The starting design was an 87-residue minibinder set against a Rieske 2Fe-2S domain-containing protein from Actinomycetota.

Target sequence: MLELSFDSLVPGRPLKVNLDGNDVCVARVGDEVFAVGDLCSHADVSLSEGEVEDHFVECWLHGSKFDLRTGEPESFPATTAIPVYKTSRDGDTVTISLPENRK

Starting design: MRLILKRLYREIRRAKRRGVLSDEELERIAKKYGFSVEKLEEHKIKNNKIYTLYRLTGYGRTLIIIVFEEGGVYNADSPEMKKQILQ

Computed backbone of the complex, before any changes:
Amino acid sequence: MLELSFDSLVPGRPLKVNLDGNDVCVARVGDEVFAVGDLCSHADVSLSEGEVEDHFVECWLHGSKFDLRTGEPESFPATTAIPVYKTSRDGDTVTISLPENRK
Amino acid sequence: MRLILKRLYREIRRAKRRGVLSDEELERIAKKYGFSVEKLEEHKIKNNKIYTLYRLTGYGRTLIIIVFEEGGVYNADSPEMKKQILQ
Repeated sequence: MLELSFDSLVPGRPLKVNLDGNDVCVARVGDEVFAVGDLCSHADVSLSEGEVEDHFVECWLHGSKFDLRTGEPESFPATTAIPVYKTSRDGDTVTISLPENRK
Repeated sequence: MRLILKRLYREIRRAKRRGVLSDEELERIAKKYGFSVEKLEEHKIKNNKIYTLYRLTGYGRTLIIIVFEEGGVYNADSPEMKKQILQ
């Protein structure tokens, strides 16, 4: 579990964080916070180095876009979804954790 | 070189999203970052999409840039990747 300040997040500017050894791309869209795997599924490139527009993050190298809500690629050459992490917010505290699938 | 490529691609894609990317603007941006431009294919049609293909050359390397008329800007590192983007 990782905690962040909501006010520290800049809308449209993704942030790379590490959660339990996983690089995670955190993005603020308006009053929402999304967290997805930071590694572009098509190339070894950090998505937090790209740009966020609407609910999509764009890989800067080849131009693939991923939906922040689902992790699904919207455009080629990416064809594989990226992980989506659980997010919650209590006031200014944003919590990011692994998906609730304990076993 | 990584920083130059990141800035080059970002500026090209921003121009496309703003509706101001033309052959002339692409050439201007490419020259700004040290690349010359050659148009390889113009307004080709594949799977009901229209695209133009450019080759950018600079720093001893070649970049293949694909610009969809109604869509984004992609670069391909290989013939295989070009095929994937155009499928």

The binder's first helix lay across the target's W60 and L61, with arginines reaching the target's E49, E51 and E58. Its fifth strand ran beside the target's H62, and its last helix and tail met the target's H42, F76 and P77. Every structure and outcome we will look at was computed, not measured. Each round made swaps in the template, the best binder up to that point.

## Round 1: N75M

The binder's N75, on the fifth strand, hydrogen-bonded to the backbone of target L61 and rested against H62. Methionine there was predicted to be deleterious, and the template stayed. The complex could not be modelled reliably, so any explanation is tentative, though methionine lacks asparagine's hydrogen-bonding amide.

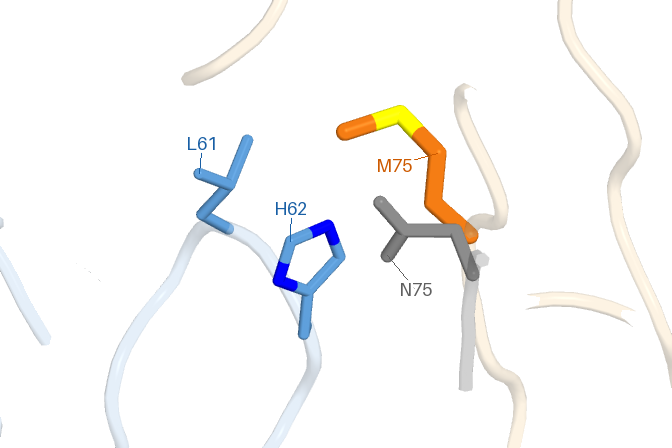
N75M beside target L61 and H62, with the old side chain gray, the new one orange and target residues blue. In every panel, a dashed line is a polar contact in that particular model; the text follows the consensus of the predictions, so the two can differ.

## Round 2: Y74S

Next door, the binder's Y74 lay against target G63 and S75, hydrogen-bonding to the latter. The swap to serine was predicted to be neutral and was not kept. Serine only grazed target H62 and F76, suggesting that the ring's contacts were dispensable.

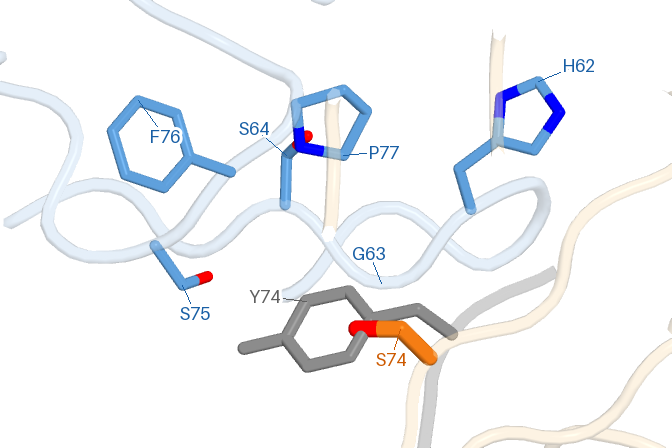
Y74S with target H62, G63, S64, S75, F76 and P77.

## Round 3: R17K

On the first helix, the binder's R17 formed salt bridges with target E51 and E58. Lysine scored about level with it, so arginine remained. The new side chain paired with E53 and E58; apparently either long, positive residue suited this acidic patch.

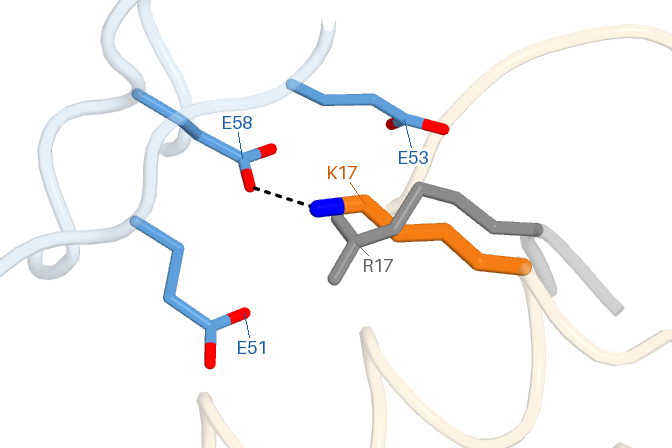
R17K among target E51, E53 and E58.

## Round 4: Y9L

The binder's Y9, also on the first helix, sat against target W60 and L61. Leucine was predicted to improve binding and entered the template. It kept both partners, while the binder's R13 settled against W60 and R17 against E53. A smaller hydrophobic side chain may have let the helix seat better.

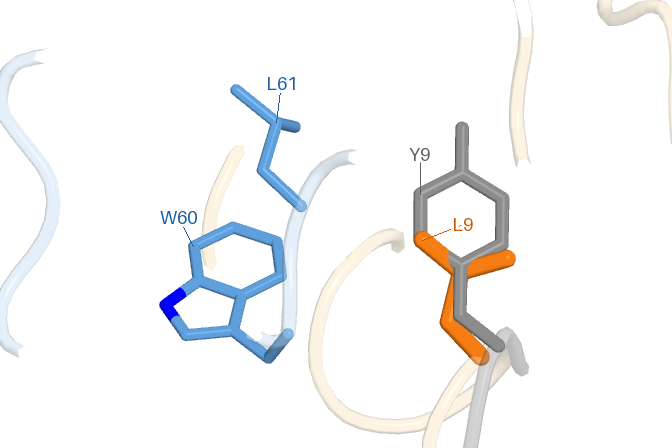
Y9L against target W60 and L61.

## Round 5: L5P

One turn earlier, the binder's L5 leaned on target W60. Proline scored far below the template and was dropped. No dependable binding arrangement emerged. Proline cannot donate a backbone hydrogen bond, and it probably distorted the helix.

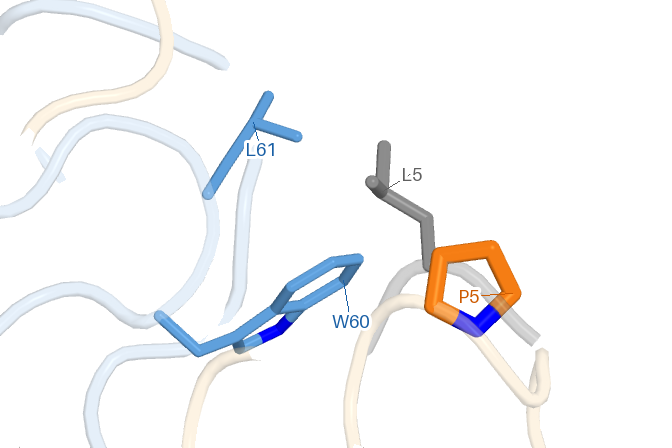
L5P near target W60 and L61.

## Round 6: L5F+I85L

This pair changed the binder's L5, against target W60, and its I85, on the last helix against target P77. Together they were predicted to be strongly deleterious, and both were discarded. The binder's placement became uncertain. Either the bulkier ring or the altered branching could have spoiled the fit.

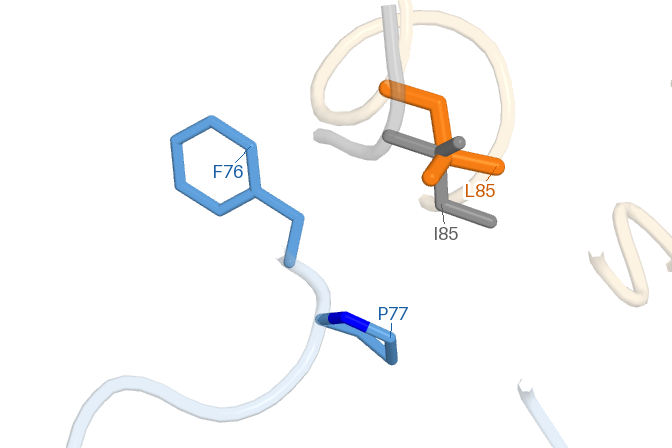
I85L near target F76 and P77.

## Round 7: N75M

In the template carrying L9, the binder's N75 hydrogen-bonded to the backbone of target L61, and its own backbone bonded to that of H62. Methionine was now predicted to be beneficial and was adopted. It preserved the backbone bond and nestled against L61, while the binder's R13 traded its packing against W60 for a hydrogen bond to the L61 backbone.

Only position 9 differed from round 1. Since both positions contacted L61, leucine plausibly left room for methionine that tyrosine had not.

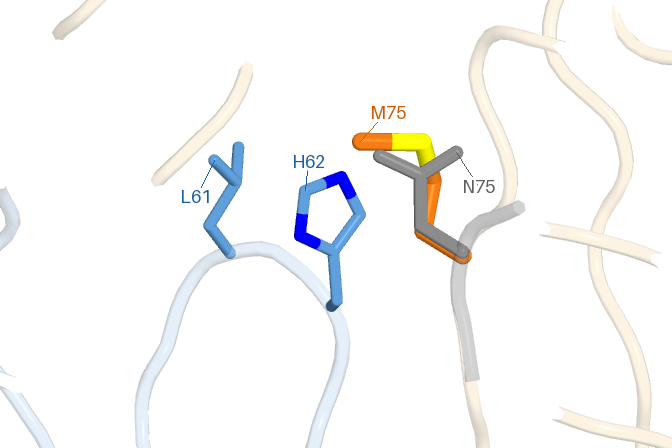
N75M beside target L61 and H62.

## Round 8: M81T

On the last helix, the binder's M81 touched target H42, H62 and P77. Threonine scored above the template and was carried forward. Of those partners it kept only H62, but the binder's Q84 gained a hydrogen bond to H42. The shorter side chain may have cleared the way for that bond.

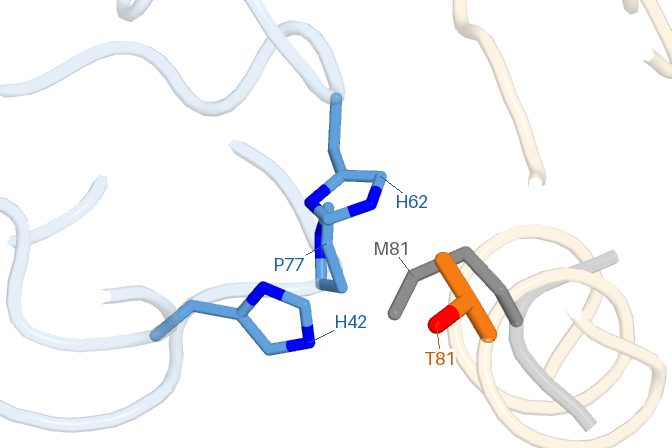
M81T with target H42, H62 and P77.

## Round 9: L9Y

This swap restored tyrosine in place of the binder's L9, which lay against target W60 and L61. It was predicted to impair binding severely, so leucine stayed. As in round 1, pairing Y9 with M75 gave no trustworthy complex, supporting the idea that they competed for space.

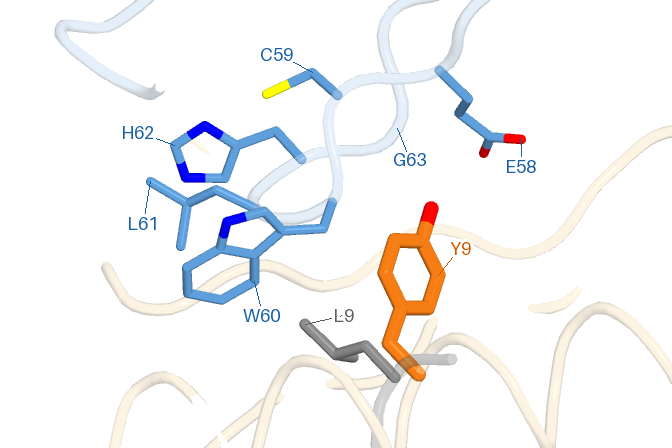
L9Y beside the target stretch from E58 to G63.

## Round 10: R17H+D77Q

The binder's R17 now bridged to target E51, E53 and E58, and its loop residue D77 touched and hydrogen-bonded to target H62. The double swap scored far below the template and was set aside. Histidine retained only E53, through packing and a hydrogen bond, and glutamine found no lasting partner. Lost salt bridges, the lost H62 bond, or both could have been responsible.

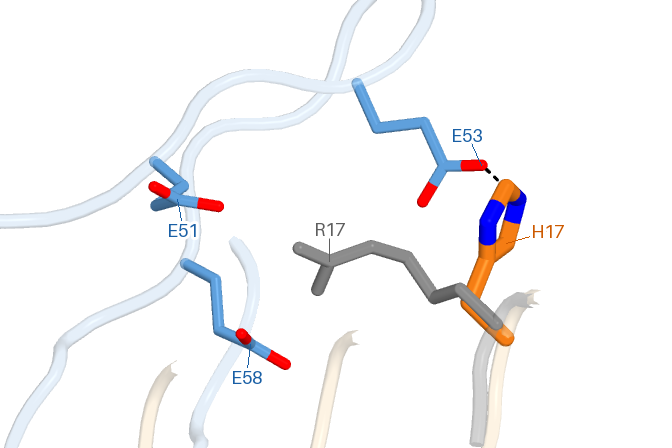
R17H among target E51, E53 and E58.

## Round 11: R10Y

The binder's R10, on the first helix, rested against target E51. Tyrosine was predicted to be deleterious and was not retained. It still touched E51, but the binder's R14 lost its salt bridge there, and R17 lost those to E51 and E53. Small packing gains elsewhere seemingly could not offset the disturbance to this charged network.

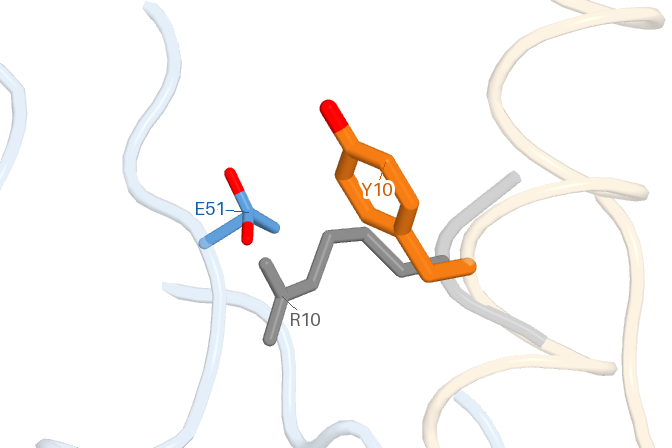
R10Y next to target E51.

## Round 12: T81Q

The binder's T81 sat against target H62. Glutamine was predicted to impair binding sharply, leaving threonine in place. It reached both H42 and H62 and hydrogen-bonded to H62, yet the binder's Q84 lost its bond to H42, and R17 its bridge to E53. Like methionine, this longer residue may have obstructed Q84.

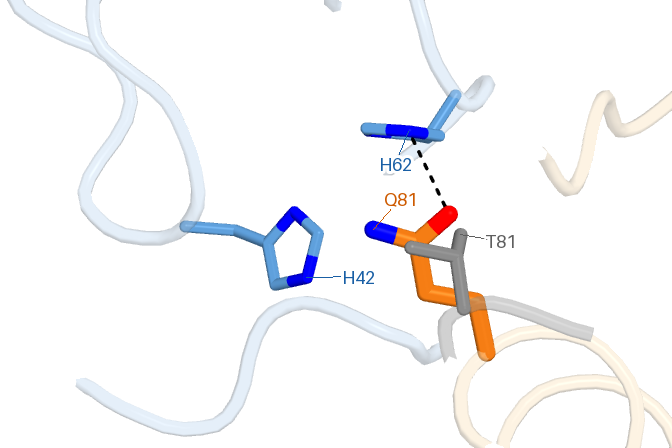
Close-up of T81Q with target H42 and H62.

## Round 13: K49R+Y74S

The binder's K49, on the third strand, had no consistent target partner, while its Y74 lay against target G63 and S75 and hydrogen-bonded to that serine. The pair was predicted to be beneficial, and both joined the template. R49 brushed target F76, S74 brushed H62 and F76, and the binder's K6 gained contact with target E49. Such light contacts hardly explained the gain, and neither swap was tested alone on this template.

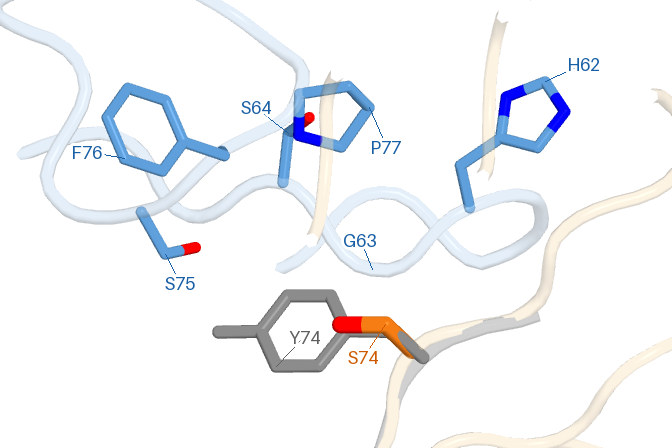
Y74S with target H62, G63, S64, S75, F76 and P77.

## Round 14: R2Y+D77Y

The binder's R2, early in the first helix, formed a salt bridge with target E49 and lay against W60; its D77 hydrogen-bonded to target H62. The tyrosines scored far below the template and were rejected. Y2 kept W60 without the bridge, Y77 merely grazed L61, and the binder's K6 lost its packing against E49. Removing these polar anchors probably hurt, though their shares could not be separated.

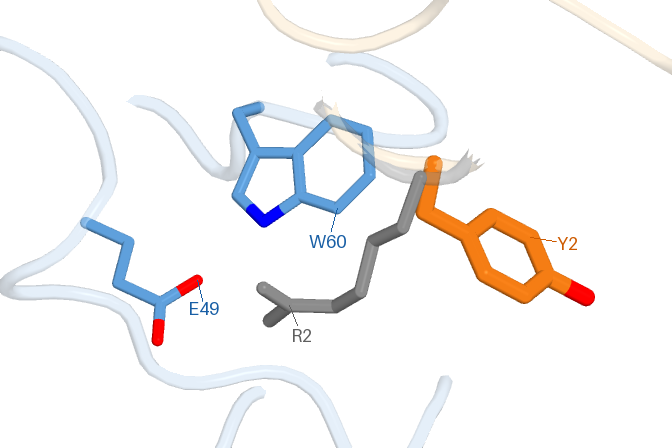
R2Y near target E49 and W60.

## Round 15: M75Y

The binder's M75 pressed against target L61 and shared a backbone hydrogen bond with H62. Tyrosine was predicted to be neutral, and methionine stayed. Both interactions survived, so with L9 present the position seemed to accept different large side chains capable of covering L61.

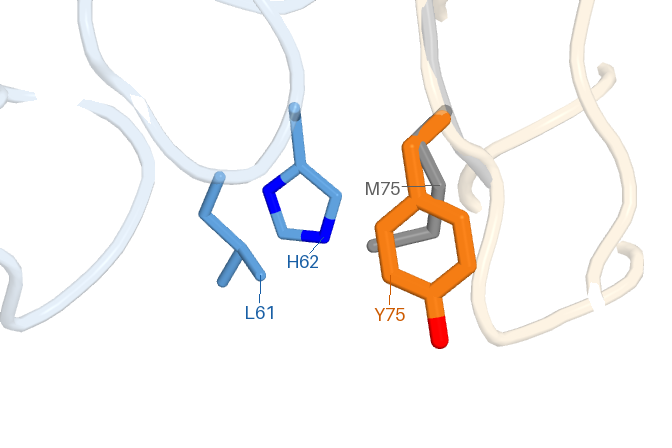
M75Y beside target L61 and H62.

## Round 16: R49N

The binder's R49 made only glancing contact with target F76. Asparagine scored about the same, and the template was unchanged. It had no stable target contact, suggesting that arginine's touch on F76 mattered little.

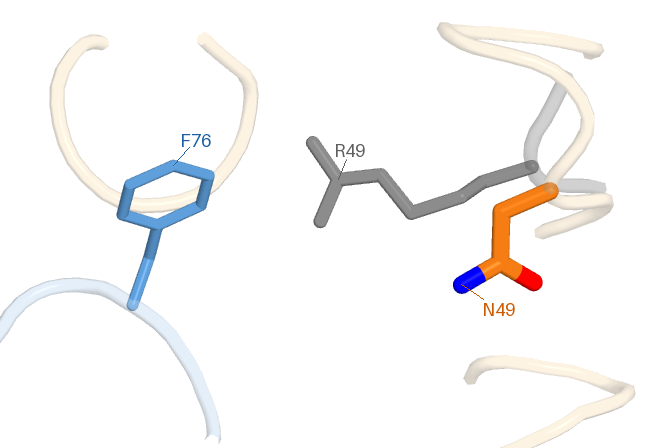
R49N near target F76.

## What the predictions favor

The best design came from round 13 and carried Y9L+K49R+Y74S+N75M+M81T. It scored far above the start, with a confidently predicted interface.

Final design: MRLILKRLLREIRRAKRRGVLSDEELERIAKKYGFSVEKLEEHKIKNNRIYTLYRLTGYGRTLIIIVFEEGGVSMADSPETKKQILQ

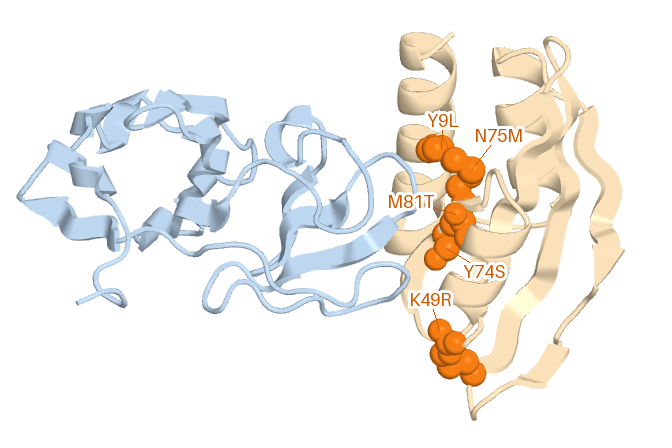
The whole final complex, with the target pale blue, the binder pale orange and side chains that differ from the start as orange spheres.

The predictions favored hydrophobic cover for the target's W60 and L61: leucines at binder positions 5 and 9, with methionine or tyrosine at 75. The binder's R13 hydrogen-bonded to the backbone of that same target loop. The target's E49, E51, E53 and E58 were met by long, positive side chains at binder positions 2, 6, 10, 14 and 17.

Around the target's H62, the favored arrangement was a backbone bond from binder position 75, aspartate at 77 and a short threonine at 81, with the binder's Q84 reaching target H42. The binder's I85 and Q87 covered target P77 and F76, while its positions 49 and 74 looked tolerant.

The models argued against proline at binder position 5, tyrosine at 9 alongside M75, tyrosine at 10, and long side chains at 81. Less certainly, because those swaps came in pairs, they argued against L5F or I85L and against giving up the charges at binder positions 2, 17 and 77.